Student: A glutamate on a loop, beside a patch of hydrophobic strand residues, marks this site on a bacterial thioesterase domain-containing protein. The binder is an antibody Fv, numbered sequentially along each chain.

The target sequence: MSNDIMNYLDKDRFAAFVGIKLVEVKPGYAIARLEITDDHLNAVNIVQGGVIFTLADFAFAAASNSHGQVSLGINANISYFQPPQGKIITAIAKEVFINKKIASYNVEIFDEDEKIIARFTGMVYRKKDELPID

The starting design: VH: QVQLVQSGAEVKKPGASVKVSCKASGYQYTYIDIHWVRQAPGQGLEWMGYINLHFGETKYNEKFKGKATMTSDTSASTAYMELSSLRSDDTAVYYCARFKFSFFSMAYWGQGTTVTVSS VL: DIVMTQSPSTLSASVGDRVTITCKASQSIKDNLAWYQQKPGKAPKLLISDASRLQSGVPSRFSGSGSGTEFTLTISSLQPDDFATYFCQQLFSGPYTFGQGTKLEIK

Here is the predicted structure of the unmutated complex.
């Protein structure tokens, strides 16, 4: 399950373009990581908020699809607390609620010193279709 | 700041058991793996295994299967390791440790728990 | 299990010396190697992750290099505080084995 779903989720071309790596996937849980480069910075040399959102959204997608059903994001919200220190940011997604049709997730984003820099909340609609994994 | 605080030193007789605790303090550490590492007197470091505080998932070094039992109390952010049927060669310092989120490396270590087994 | 072999087992050196400790893995571990320093009675302290990434607060005289099966920890100019035992650890595949250690002693 986890290796097959990790291989499937690593085919996300936009996440790959940004440089996001999927670290771990378990039922209702995921860790994703990004090494910050100059291409991720805004005009004042701070990590662009959209980059942090993309990292969180990727972890959210991994956690929500971890049960094998196609799950589509229908709501996402992020609050930014502070800029990261260091070069590595990590998103940790965990499931809050799940039933047949919907599921909800919290994603916390941390810098290299494990200080929380943002929080993301998302909800998915769960389809009957299964993910195309072997 | 993340801290791992271990229970105090133990002196035991052969055949007894001991339970060492490792409390993780910090604001979100229930989803972390707590690793256990042993160091016999004058010896190197041996990786014993880990337990995930939230999922309870364990991985043991085969050498310690049957000797060590890892458990956790998620609400207390505490990992436990019980050593059974103690022998004198179980005398060691036992450390708990965990990775940083950003690196697969044991960045945070407990202070160690000395277990002495003597007749 | 991946066997980690450190050399030398004991190293005598003087303050100011350049010191090199090596660690060899029994199979490729890519860059999944950490270096630790341990002083008597203390827990190990992480120096380097991912073979070459120096940890915050570790003096710049420490450096790590290598990938695959051979790795090196270098101290460019030895200081009195550096006399300790050094361990490598592979983090590629469980069990996450340590090298046997290198004791760095004052000459």

Tutor: That glutamate is target E114, and the patch includes target I92 and F110. Every structure and outcome here is a model's prediction, untested by experiment.

Student: The first step is heavy Y31N/F104T. Heavy Y31 rests against target Y29 and K94, with a backbone hydrogen bond to that tyrosine, while heavy F104 grazes target V23 and R33. Is this variant worse at binding than the starting design?

Tutor: Yes, it is predicted to be worse. No reliable binding geometry emerges, and neither substitution can be blamed alone.

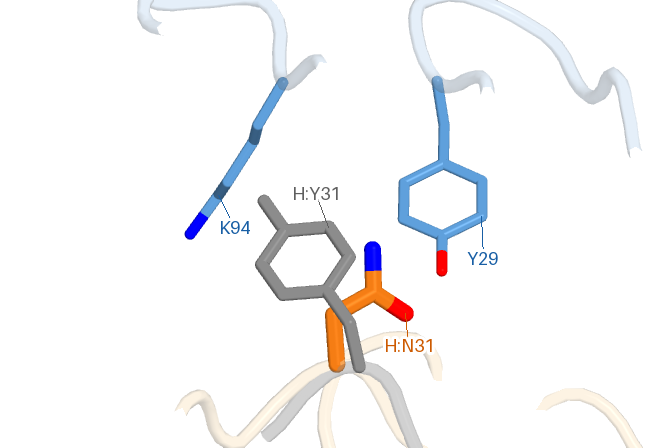
Heavy Y31N beside target Y29 and K94, with the old side chain gray, the new one orange and target residues blue. These views use one predicted model apiece and draw its polar contacts as dashes; a bond that most other predictions lack is treated as absent in the text.

Student: Heavy Y31R with light R53K changes the same tyrosine and an arginine salt-bridged to target E35. Is this variant expected to keep, gain or lose binding?

Tutor: It is expected to lose binding. Lysine preserves the positive charge, but the placement is too uncertain to tell whether the bridge survives.

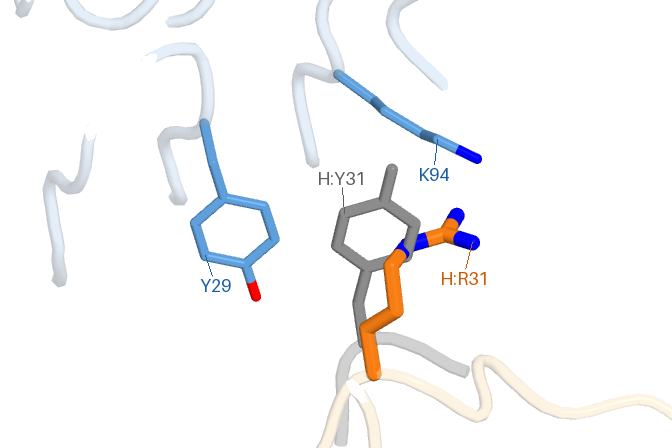
Heavy Y31R beside target Y29 and K94.

Student: Heavy F101 lies against target T90, I92, F110 and E114, with backbone hydrogen bonds to target R33 and E114. Say what F101R does to the interaction.

Tutor: It loosens the predicted interaction, leaving no dependable pose. A charged side chain probably suits this largely hydrophobic patch poorly.

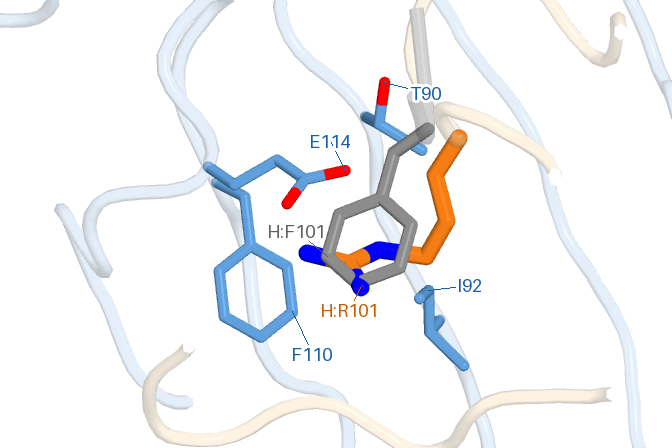
Heavy F101R with target T90, I92, F110 and E114.

Student: Give a verdict on heavy Y31V alone, at the contact with target Y29 and K94: tighter, looser or the same?

Tutor: Looser, by prediction, and the complex is poorly defined. In this starting arrangement, a short, branched valine may fail to replace the tyrosine's packing.

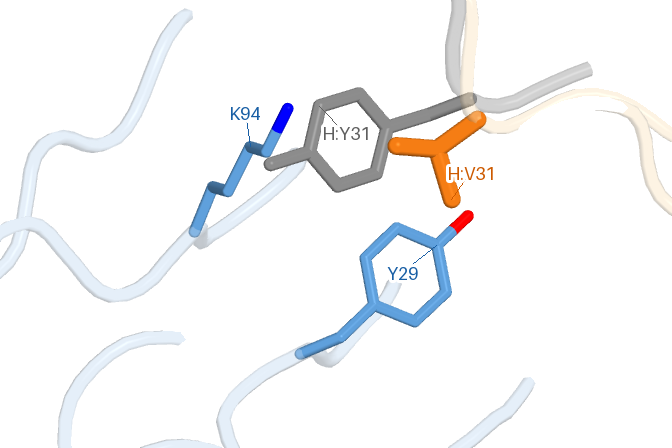
Heavy Y31V beside target Y29 and K94.

Student: Heavy E57 forms a salt bridge with target K26, and heavy F101 covers the hydrophobic patch. Does E57F/F101I reduce affinity?

Tutor: Yes, it reduces predicted affinity. A charge pair and the ring on the patch are removed together, and without a trustworthy structure their effects cannot be separated.

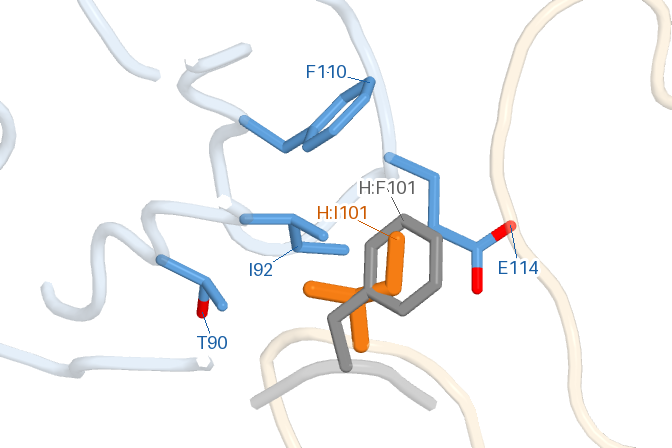
Heavy F101I with target T90, I92, F110 and E114.

Student: Heavy R98, in CDR-H3, makes a salt bridge with target E114. How would R98E change engagement?

Tutor: It weakens modelled engagement. The binder finds no convincing position, plausibly because an attraction becomes a repulsion between glutamates.

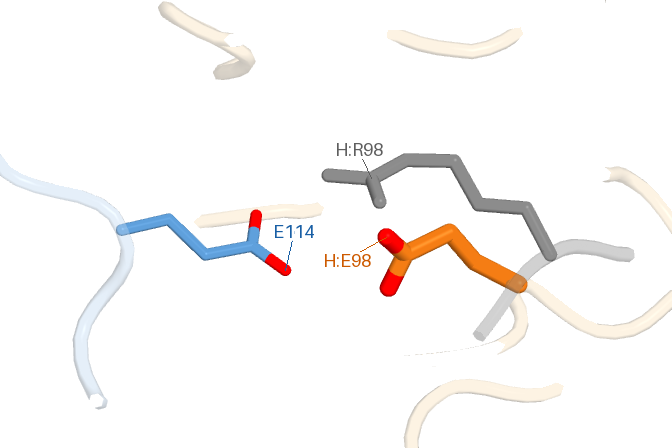
Heavy R98E beside target E114.

Student: Heavy Y27 just brushes target E114. Heavy S102 sits against target I88 and E112, with a backbone hydrogen bond to target R33. Is Y27W/S102Y worse at binding?

Tutor: Yes, it is computed to be worse, with no settled geometry. Tyrosine might crowd the serine's space, though the tryptophan could also be responsible. The working design is still the starting one.

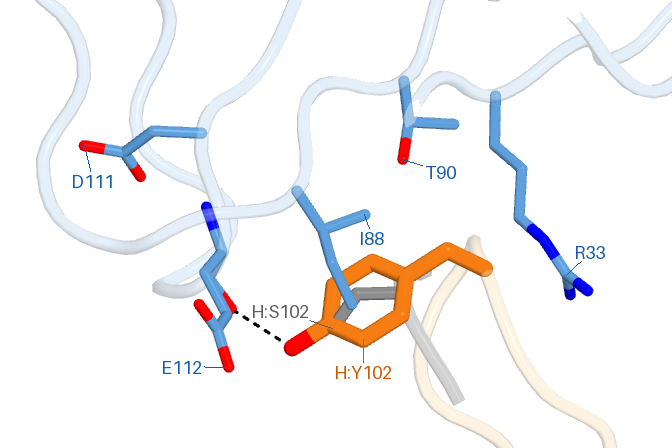
Heavy S102Y among target R33, I88, T90, D111 and E112.

Student: Heavy F103, in CDR-H3, leans on target I88 and E112. Should F103A keep, gain or lose binding?

Tutor: It is predicted to gain a great deal, and becomes the working design. The alanine only grazes target R33, but the whole pose shifts. Heavy Y29 now meets target F110, heavy D33 forms a salt bridge with target K26, and heavy S102 hydrogen-bonds to the backbone of target E112. Heavy F55 leaves target K26, and heavy F101 loses its backbone bond to target R33. The bulky ring may have been obstructing a better overall fit, despite making contacts itself.

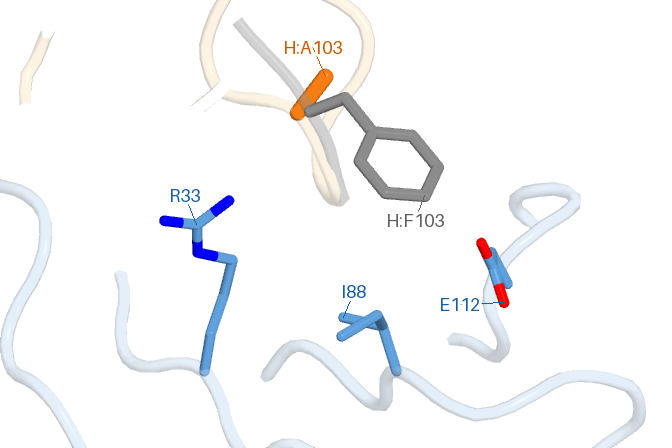
Heavy F103A with target R33, I88 and E112.

Student: In this pose heavy F104 lies against target V23 and E24. Is binding with F104H tighter, looser or the same?

Tutor: About the same in the prediction, so phenylalanine stays. Histidine still covers target V23 and hydrogen-bonds to E24. Light K30 gains a salt bridge with target D10, while heavy S102 loses its bond to target E112. A more polar ring seems able to do the same job.

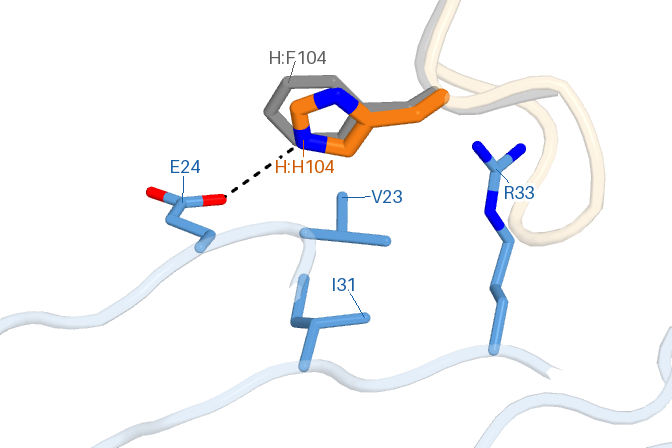
Heavy F104H with target V23, E24, I31 and R33.

Student: Does heavy R98Y, replacing the arginine paired with target E114, reduce affinity?

Tutor: Yes, predicted affinity falls sharply. Tyrosine touches and hydrogen-bonds to target E114, but the salt bridge is gone. Heavy Y31 also loses its packing against target Y29 and K94, and heavy D33 its bridge to target K26, although light K30 pairs with target D10. Together with R98E, this suggests that the positive charge matters.

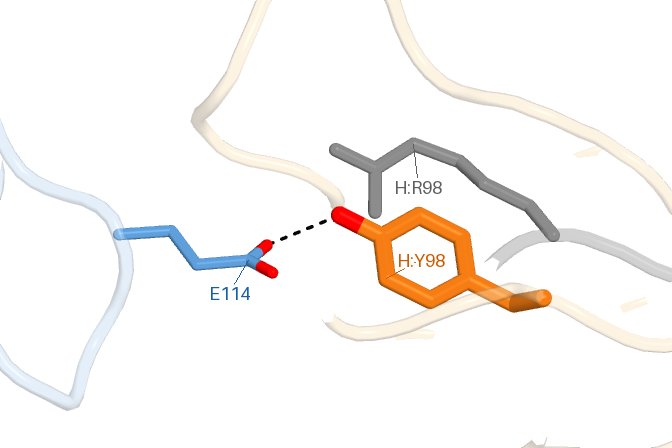
Heavy R98Y beside target E114.

Student: How would heavy F104V, at the contact with target V23 and E24, change engagement?

Tutor: It greatly weakens predicted engagement. Valine makes no lasting contact with the target, probably because it lacks the reach of phenylalanine or histidine.

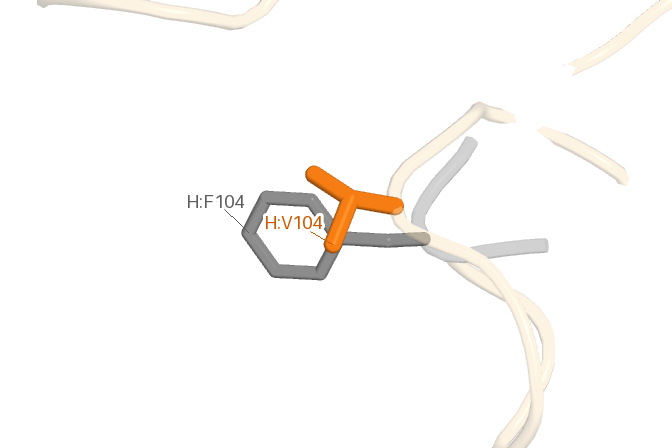
Heavy F104V, with the old binder laid onto the new pose and no target residue close enough to draw.

Student: Heavy Y29 touches target F110, and heavy F101 still lies on target T90, I92, F110 and E114. Is Y29D/F101H worse at binding than the working design?

Tutor: No, it is predicted to be about equivalent, and is not carried forward. Histidine keeps the phenylalanine's contacts, including the backbone bond to target E114. The aspartate still touches target F110 but brings a like charge near E114, and heavy S102 loses its bond to target E112. A flat ring may be what the patch needs, though the two substitutions could be offsetting each other.

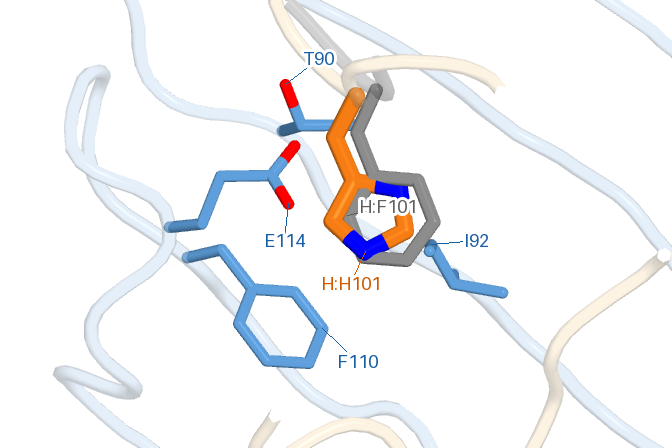
Heavy F101H with target T90, I92, F110 and E114.

Student: On that same patch, is heavy F101Y expected to keep, gain or lose binding?

Tutor: It is expected to gain binding, and joins F103A in the working design. The tyrosine settles against target I31 and I92. In CDR-H1, heavy Q28 hydrogen-bonds to the backbone of target I116, heavy Y29 reaches target I92, and heavy T30 makes a backbone bond to target E108. Heavy S102 loses its bond to target E112, and light D31 its salt bridge to target K21. The added hydroxyl may reposition the ring and let that neighbouring loop sit better.

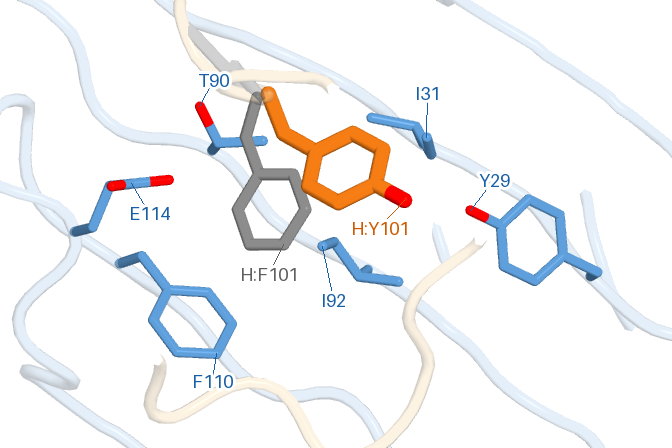
Heavy F101Y among target Y29, I31, T90, I92, F110 and E114.

Student: Heavy Y31 now rests on target K94, and heavy A103 skims target R33. Say what Y31N/A103S does to the interaction.

Tutor: It loosens the predicted interaction greatly. Both new residues keep those contacts, so the local picture does not explain it. Further away, heavy Y29 loses its hold on target I92 and E114, while heavy Y101 gains contacts with target T90, F110 and E114. Neither substitution is isolated here.

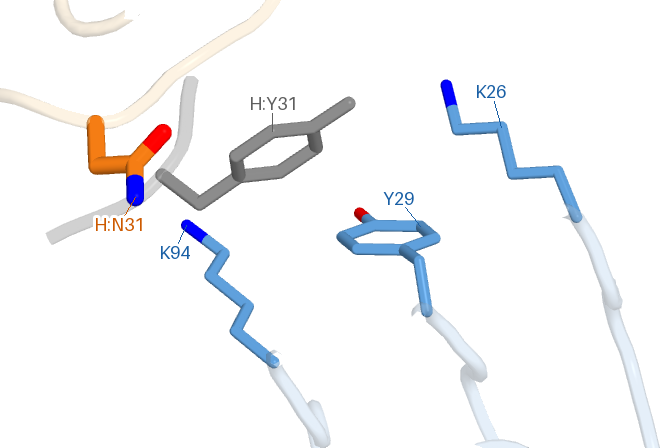
Heavy Y31N with target K26, Y29 and K94.

Student: Heavy Y31N/N52K changes that tyrosine on target K94 and a CDR-H2 asparagine with no persistent target contact. Does it reduce affinity?

Tutor: No, it raises predicted affinity, and both substitutions are kept. Heavy K52 forms a salt bridge with target E24 and lies along target K26, while heavy N31 only brushes target Y29. Heavy F55 gains packing against target Y29, heavy Y101 meets target T90, and heavy K100 bonds to the backbone of target E112. Hydrogen bonds from heavy Y29 to target E114 and from heavy T30 to target E108 are lost. The new charge pair is a plausible cause, but N52K is never tried alone.

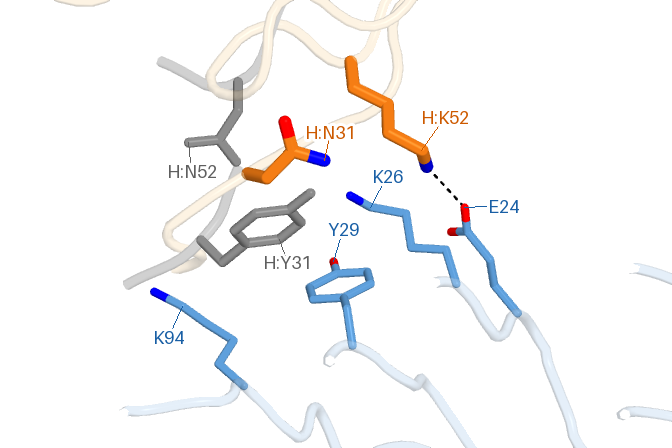
Heavy Y31N/N52K with target E24, K26, Y29 and K94.

Student: Which design comes out best overall?

Tutor: The one carrying heavy Y31N/N52K/F101Y/F103A. It is predicted to bind far better than the start, with a confidently modelled interface.

Its sequence: VH: QVQLVQSGAEVKKPGASVKVSCKASGYQYTNIDIHWVRQAPGQGLEWMGYIKLHFGETKYNEKFKGKATMTSDTSASTAYMELSSLRSDDTAVYYCARFKYSAFSMAYWGQGTTVTVSS VL: DIVMTQSPSTLSASVGDRVTITCKASQSIKDNLAWYQQKPGKAPKLLISDASRLQSGVPSRFSGSGSGTEFTLTISSLQPDDFATYFCQQLFSGPYTFGQGTKLEIK

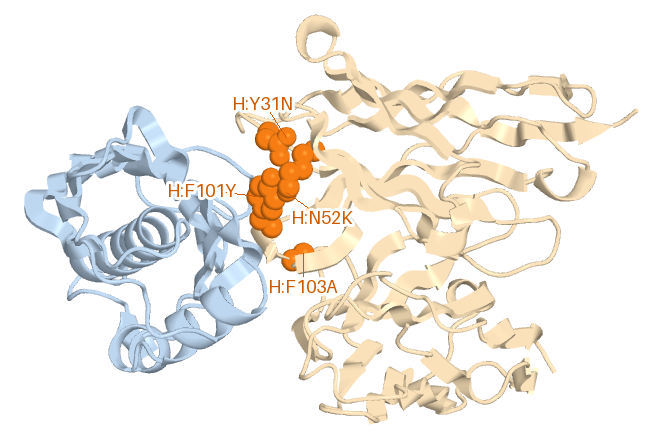
The final complex, with the target pale blue, the binder pale orange and side chains that differ from the start as orange spheres.

Student: What does this target want from a binder?

Tutor: The predictions favor rings on its hydrophobic strands. Tyrosine does best of those tried at heavy 101, against target I31, T90 and I92, with heavy Y29 nearby on target I92 and F110. Heavy 104 suits phenylalanine or histidine, either of which reaches target V23. Between these CDR-H3 rings, small residues are favored: alanine at heavy 103 and, less certainly, serine at heavy 102.

Around that core, the predictions favor complementary charges, most clearly heavy R98 against target E114. The best design also pairs heavy K52 with target E24, heavy E57 with target K26, and light D31, D50 and R53 with target K21, R33 and E35, respectively. Heavy 31 depends on context, since asparagine appears there in both losses and a gain. The predictions argue against removing the positive charge at heavy 98, putting arginine at heavy 101, keeping a bulky phenylalanine at heavy 103, or shortening heavy 104 to valine.